Editing an antibody against an ArnR1-like winged helix protein

The target was an archaeal ArnR1-like winged helix-turn-helix domain-containing protein.

Target sequence: MMAMGSKRDRVEIMAEILGLCSKPRTKTRVMYGTNLSWKMLKHYLSYMQEHGLLELENNSTKYVTTKRGQDFVEKWSELKALF

Starting antibody Fv: VH: EVQLVESGGGLVQPGGSLRLSCAASGFTFSDSFMNWVRQAPGKGLEWVGEILDKDLGGTTHYAESVKGRFTISRDDSKNSLYLQMNSLKTEDTAVYYCARAETDDGGGRFRVYGFDPWGQGTTVTVSS VL: DIVMTQTPLSLSVTPGQPASISCKSSQSLVLSNGRILLNWVLQKPGQSPQRLIYEASNRASGVPDRFSGSGSGTDFTLKISRVEAEDVGVYYCMQLFDDTTFGQGTKLEIK

A model of the two together, with the target as the first chain:
């Protein structure tokens, strides 16, 4: 079983990526702005795109947070405020 | 010793093309993030673009001023970075530097420490 | 693009005296984890640029301790506690938060 910090780390990591990509960011700038190895970041980017939290800007190499991704960040922030 | 050496600069006419090279030594080039930066005579530094390592797909990104005209590429077997410049304009006249974005991916944490090293630069003059 | 504005653009200092250079960014360079993607770079006369400071306040290897960086958000400062003749050159702030941009440069001269 993963440690409690590990589960919080995953959701917190996603929130960090979504916050960072509130303005369009290249893969490079997402990489620079996180504590993740490329292997881990690649996994999160794939997962978050698949679940509609993050998307590539039209004809661009820049990632941008979707409306669903913004809602995710807001709900996570509200949840954190209870603790 | 970690080193970058640019070459291929010269005089070219507007509308012409030129290819710059940057030879790397003293570090694992295939794992590096590389950049081109230019400096017009008497002016400041201007970022031209970047290329990521092979594991990140060798993805490139460019400053708006050169997008569509310049192409960055790399040949990891030759430890070399390239800048193909097409449709050159007089405002492209500059000294061109290659630079490594120094990173650390050890211990499962990624960090960027800025550009180190920088090459010595190669001069491109676009003039009639 | 993130605009980086340096002041002053030129600075003339008596040897042994302090110098201070300001850099302002058009957007915050602070990440949610507290890291700051702001560097300082020096270009000595006739030389290539060289890294001085990374993440706003960390000296790069080999940089003398008379150089210090500070600031957060959009306001950053490079200080030289005692200017020496070898410090002559142009100082640039540089951001890595988005597509890399540089300040206009601050030319440091000795009186």
């Amino acid at each position: 079983m993963m440690a409690m910090g590990s589960k919080r780390d995953r959701v917190e990591i996603m929130a960090e990526i979504l916050g960072l990509c509130s303005k369009p960011r290249t893969k490079t700038r997402v990489m620079y702005g996180t504590n993740l190895s490329w292997k881990m970041l690649k996994h999160y980017l794939s997962y978050m795109q698949e679940h509609g939290l993050l998307e590539l800007e039209n004809n661009s190499t820049k990632y941008v947070t979707t409306k669903r991704g913004q809602d995710f960040v807001e709900k996570w922030s509200e949840l954190k405020a209870l603790f | 010793e970690v080193q970058l050496v640019e070459s291929g600069g010269g005089l070219v006419q507007p509308g012409g093309s030129l290819r710059l090279s940057c030879a790397a030594s003293g570090f694992t080039f295939s794992d590096s993030f590389m950049n081109w930066v230019r400096q017009a005579p008497g002016k400041g530094l201007e970022w031209v673009g970047e290329i990521l390592d092979k594991d990140l797909g060798g993805t490139t990104h460019y400053a708006e001023s050169v997008k569509g005209r310049f192409t960055i590429s790399r040949d990891d077997s030759k430890n070399s970075l390239y800048l193909q410049m097409n449709s050159l304009k007089t405002e492209d006249t500059a000294v061109y530097y290659c630079a490594r974005a120094e990173t650390d991916d050890g211990g499962g944490r990624f960090r960027v420490y800025g550009f180190d090293p920088w090459g010595q630069g190669t001069t491109v003059t676009v003039s009639s | 693009d993130i605009v980086m504005t340096q002041t002053p653009l030129s600075l003339s200092v008596t040897p042994g005296q302090p110098a201070s250079i300001s850099c302002k960014s058009s957007q915050s360079l602070v990440l949610s984890n507290g890291r700051i993607l702001l560097n300082w770079v020096l270009q000595k006369p006739g030389q290539s640029p060289q890294r001085l400071i990374y993440e706003a306040s960390n000296r790069a290897s080999g940089v003398p301790d008379r150089f210090s960086g500070s600031g957060s958000g959009t306001d950053f400062t490079l200080k030289i506690s005692r200017v020496e003749a070898e410090d002559v050159g142009v100082y640039y702030c540089m951001q890595l938060f988005d597509d890399t941009t540089f300040g206009q440069g601050t030319k440091l001269e000795i009186k």

All structures and outcomes here are a model's predictions, not measurements.

The first step was L:R35Y (H: and L: mark the antibody's heavy and light chains, target residues have no prefix, and each chain is numbered sequentially). The arginine, in CDR-L1, only grazed Y32, T34 and N35. The modelled interface was about as good as before, and the edit was dropped. Tyrosine rested against N35, which gained hydrogen bonds from H:F110 and L:N33, but L:T100 lost its bond to R29. These changes may have offset each other.

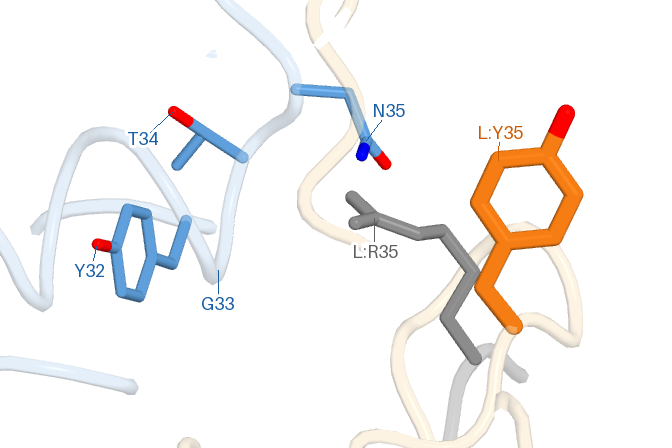
L:R35Y beside Y32, G33, T34 and N35, with the old side chain gray, the new one orange and target residues blue. Throughout, dashed lines are the polar contacts of just the one model drawn; the text goes by what most predictions agree on, which may be fewer bonds.

Next, L:L37Y replaced a CDR-L1 leucine that lay against Y32. The variant underperformed the starting design in silico and was set aside. The model could not place it reliably, so its contacts are unknown, and crowding by the larger ring is only a guess.

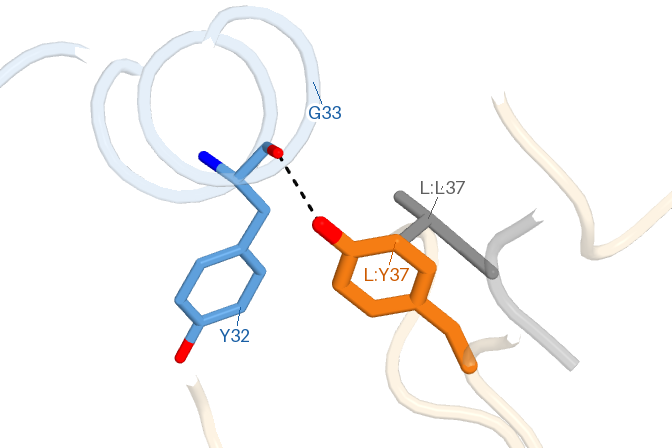
L:L37Y with target residues Y32 and G33.

The third step combined H:L56H + L:N33E. The CDR-H2 leucine touched K27, M31 and W38 and hydrogen-bonded to K27 through its backbone, while the CDR-L1 asparagine hardly reached N35. The result was a predicted gain, making this the best design so far. Histidine stayed against M31 and W38 but left K27, and glutamate pressed against N35 and hydrogen-bonded to it. That closer hold, or the fit of a flat ring beside methionine and tryptophan, may have outweighed contacts lost elsewhere with K27, Y32 and R29. Neither edit can be credited alone.

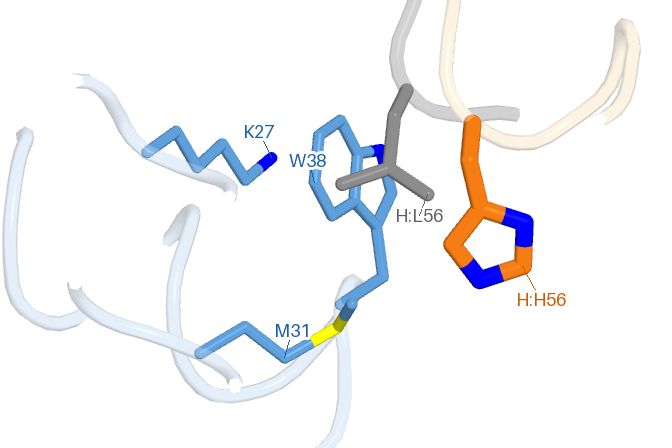
H:L56H with target residues K27, M31 and W38.

H:D55K reversed the charge of a CDR-H2 residue that just brushed W38. The modelled interface deteriorated, so the aspartate stayed. Lysine made the same faint contact, which leaves the loss unexplained, although extra positive charge may be unwelcome near a target rich in lysine and arginine.

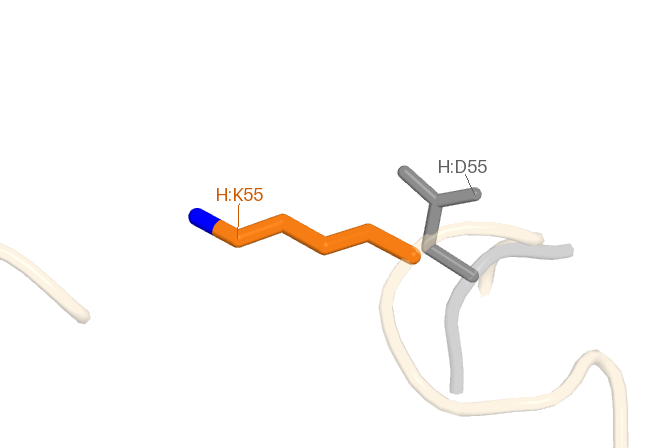
H:D55K, with no target residue near enough to be drawn.

In CDR-L1, L:L31A shortened a leucine that sat against G33 and N35. This brought a large predicted gain and was carried forward. Alanine still touched G33, while neighboring L:S32 gained a backbone-to-backbone hydrogen bond with G33 and contact with T34. L:L37 also returned to Y32. Because glycine has no side chain, the target's backbone is accessible here, and removing bulk probably let the loop settle closer to it.

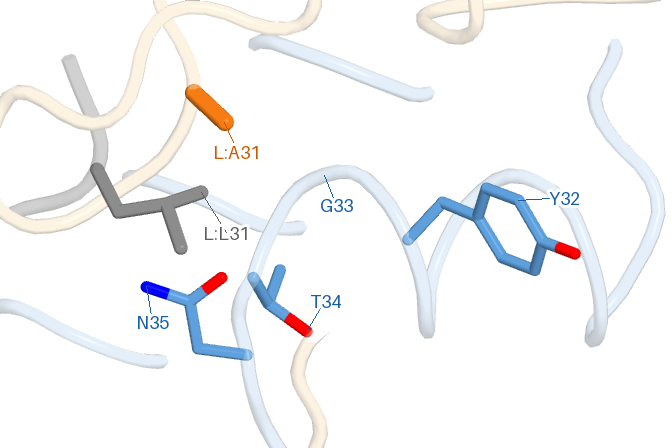
L:L31A with target residues Y32, G33, T34 and N35.

H:F110Q replaced a CDR-H3 phenylalanine that nestled against M31, Y32 and N35, with its backbone bonded to that of N35. The modelled interface deteriorated sharply, and the edit was discarded. Glutamine kept the backbone bond and the M31 contact but no longer covered Y32, and H:H61 slipped off T28. A flexible polar chain seems a poor substitute for a ring on this hydrophobic patch.

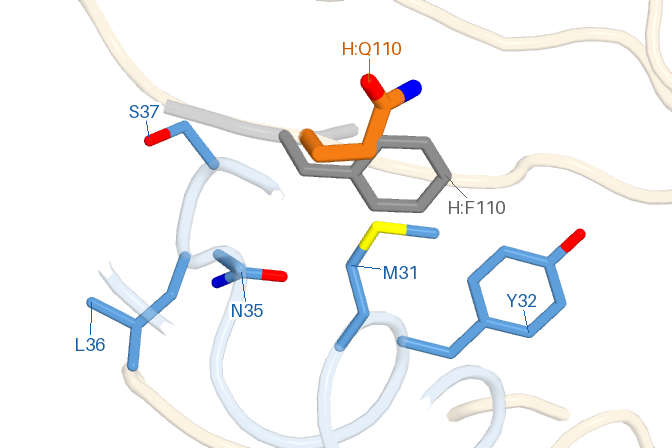
H:F110Q with target residues M31, Y32, N35, L36 and S37.

Also in CDR-H3, H:D105E lengthened an aspartate that leaned on S37. It outperformed the best design so far in silico and took its place. Glutamate kept that contact and added a hydrogen bond to the W38 backbone, while L:E33 came against R8. The extra methylene likely gave the carboxylate the reach it needed.

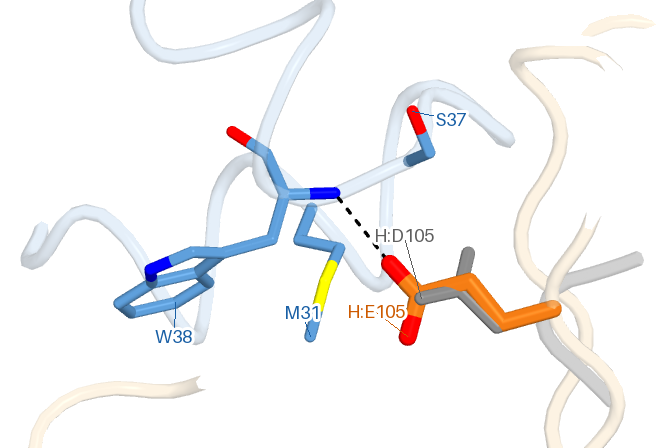
H:D105E with target residues M31, S37 and W38.

L:T100P changed a CDR-L3 threonine that by now only skimmed R29. The prediction was essentially unchanged, and threonine was retained. Proline was just as peripheral, and H:H61 lost contact with T28 at little apparent cost.

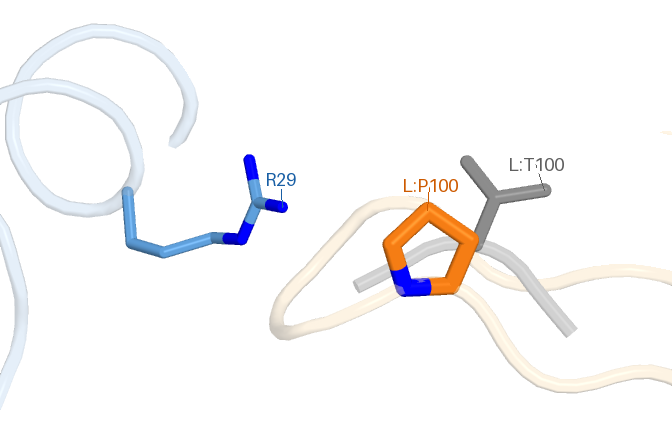
L:T100P with target residue R29.

The ninth step was H:A101S + L:E33R. The CDR-H3 alanine scarcely met Y32, whereas the glutamate formed a salt bridge with R8. The pair came out about level in silico and was not kept. Serine remained marginal at Y32, arginine only grazed N35, and L:S32 lost a hydrogen bond to R8. However, H:R109 also stopped sitting close to R8, so reduced repulsion may have compensated for the lost attraction.

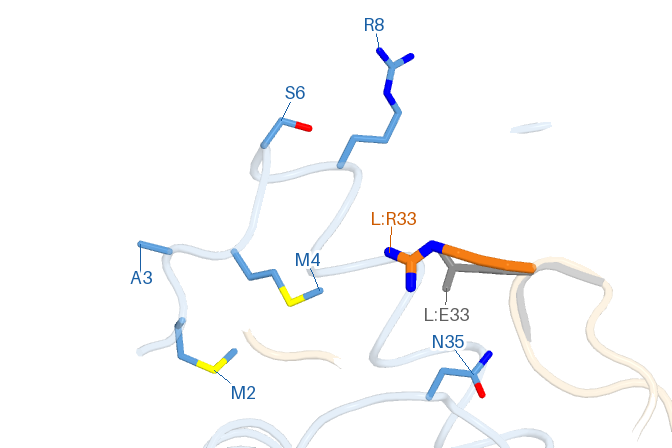
L:E33R with nearby target residues, including S6, R8 and N35.

L:F97Y added a hydroxyl to a CDR-L3 ring resting on L20. There was no clear predicted gain or loss, so phenylalanine stayed. Tyrosine rested on L20 too, suggesting that the shared ring was what mattered.

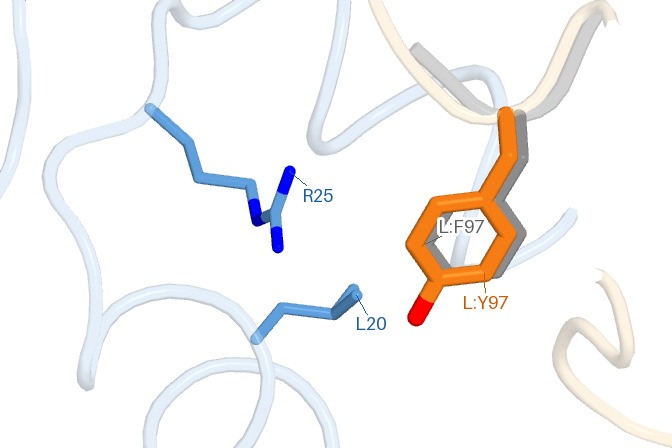
L:F97Y with target residues L20 and R25.

H:F110K + L:E33Y replaced both the phenylalanine covering M31 and Y32 and the glutamate paired with R8. A large predicted loss followed, and neither edit was kept. Tyrosine lay along G33, T34 and N35 and bonded to the Y32 backbone. Lysine, though, hardly touched M31 or Y32 and lost the backbone bond to N35, while H:E105 let go of S37 and W38. The edits were not separated, but the earlier glutamine result points to the missing H:F110 ring as the likelier cause.

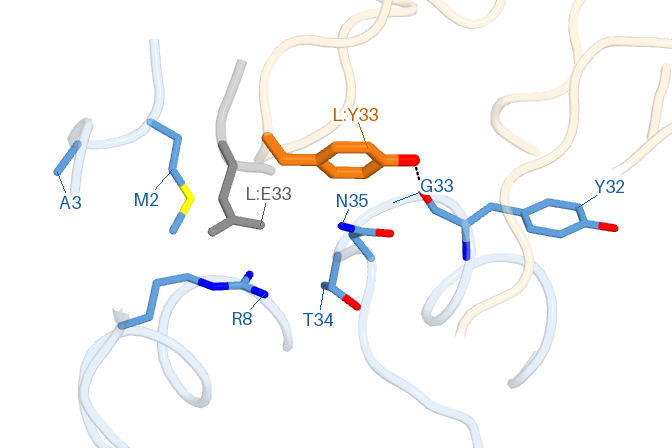
L:E33Y with nearby target residues, including R8, Y32, G33, T34 and N35.

H:R111Q neutralized a CDR-H3 arginine with no lasting target contact. The modelled interface held steady, and the edit was left out. Glutamine did not engage the target either, which probably explains the indifference.

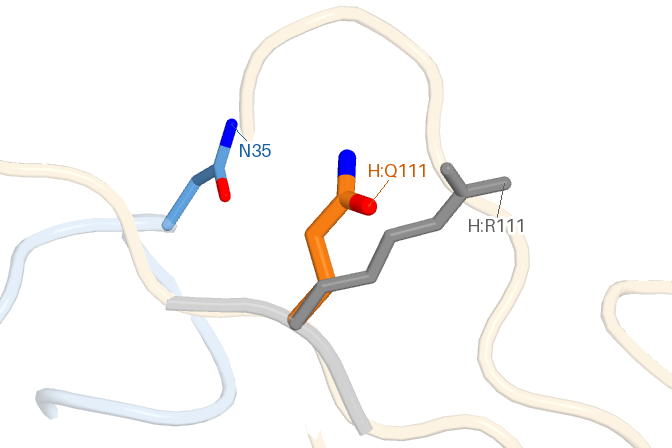
H:R111Q with target residue N35.

Then came H:L52A + H:R109K. The CDR-H2 leucine touched T28 and W38, and the CDR-H3 arginine bonded to the S6 backbone while lying near the like-charged R8. This pair underperformed in silico and was rejected. Alanine barely reached T28, and lysine met N35 but remained near R8. Despite some new contacts elsewhere, H:H61 left T28 and L:D99 lost its salt bridge with R29. Removing the leucine's bulk is a plausible cause, though either edit could have contributed.

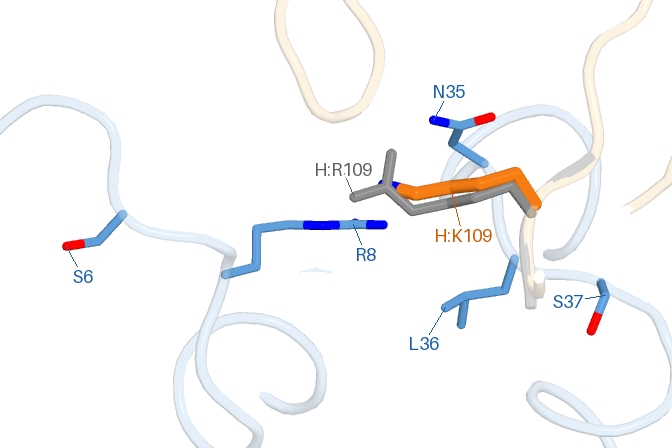
H:R109K with target residues S6, R8, N35, L36 and S37.

H:R109Y changed only that arginine, with its bond to S6 and its proximity to R8. It roughly matched the best design so far in silico and was not adopted. Tyrosine made glancing contact with N35, L36 and S37. Losing a hydrogen bond and a repulsion together may have been an even trade.

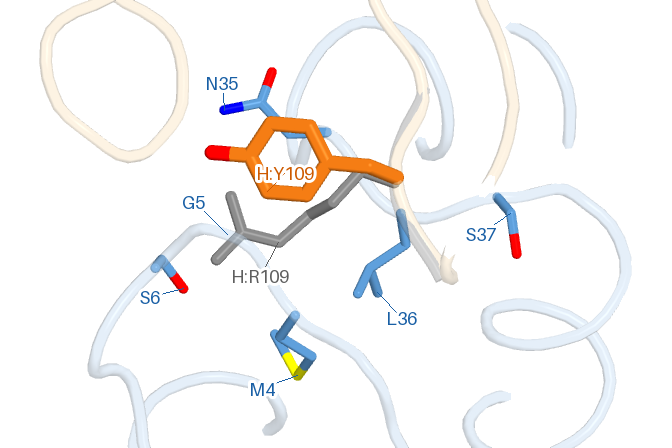
H:R109Y with nearby target residues, including S6, N35, L36 and S37.

L:R35N revisited the CDR-L1 arginine, which now lay against the target's N35. The modelled interface improved, and the edit was kept. The new asparagine hydrogen-bonded to N35, as did the backbones of H:F110 and L:E33. Meanwhile, R8 lost contact with L:S32 and L:E33 and was no longer close to H:R109. A short amide that both donates and accepts hydrogen bonds probably suits this polar cluster. Tyrosine had made no such bond itself, although it was tried in a different background.

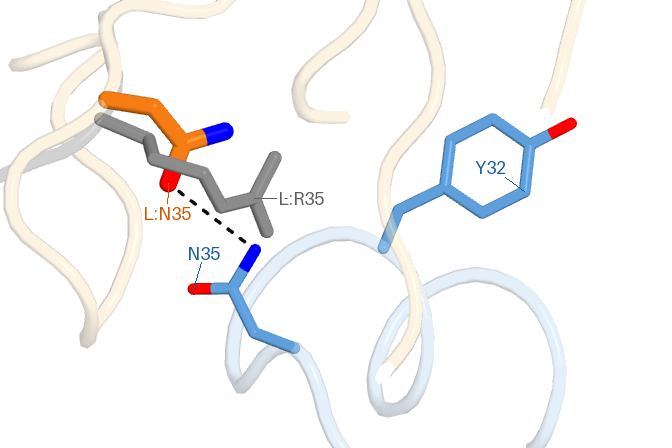
L:R35N with target residues Y32 and N35.

That variant was the overall best. Carrying H:L56H + H:D105E + L:L31A + L:N33E + L:R35N, it far outperformed the start in silico, with a confidently predicted interface.

Final design: VH: EVQLVESGGGLVQPGGSLRLSCAASGFTFSDSFMNWVRQAPGKGLEWVGEILDKDHGGTTHYAESVKGRFTISRDDSKNSLYLQMNSLKTEDTAVYYCARAETDEGGGRFRVYGFDPWGQGTTVTVSS VL: DIVMTQTPLSLSVTPGQPASISCKSSQSLVASEGNILLNWVLQKPGQSPQRLIYEASNRASGVPDRFSGSGSGTDFTLKISRVEAEDVGVYYCMQLFDDTTFGQGTKLEIK

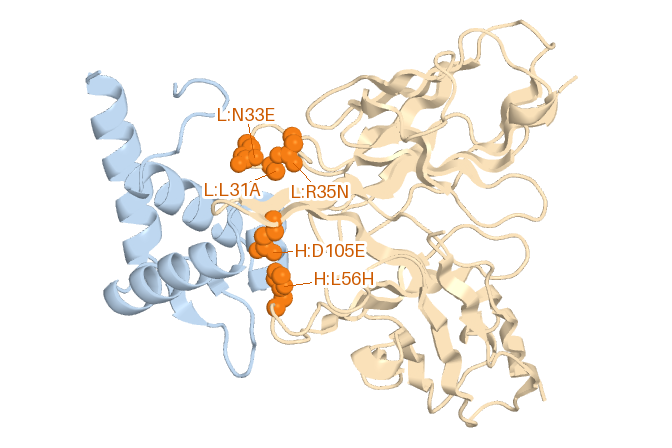
The final complex, with the target pale blue, the binder pale orange and side chains that differ from the start as orange spheres.

Against this target, the predictions favor covering M31, Y32 and W38 with rings and hydrophobic side chains. H:F110 has the strongest support and shares M31 and Y32 with H:F33. H:V112 and L:L37 also meet Y32, while H:L52 and H:H56 meet W38. Beside this patch, the model prefers a close approach and well-placed polar groups: small L:A31 so that L:S32 can reach G33, a short amide at L:N35 for the target's N35, and an acid as long as H:E105 for the W38 backbone. H:E50 and L:D99 pair with R29, and L:D98 with R25, though these acids were never varied. Either phenylalanine or tyrosine serves against L20.

The predictions argue against polar or charged replacements for H:F110, tyrosine in place of L:L37, lysine in place of H:D55, leucine's bulk at L:A31 and, less certainly, shrinking H:L52. Edits at the loosely engaged L:T100 and H:R111 offered no clear predicted benefit.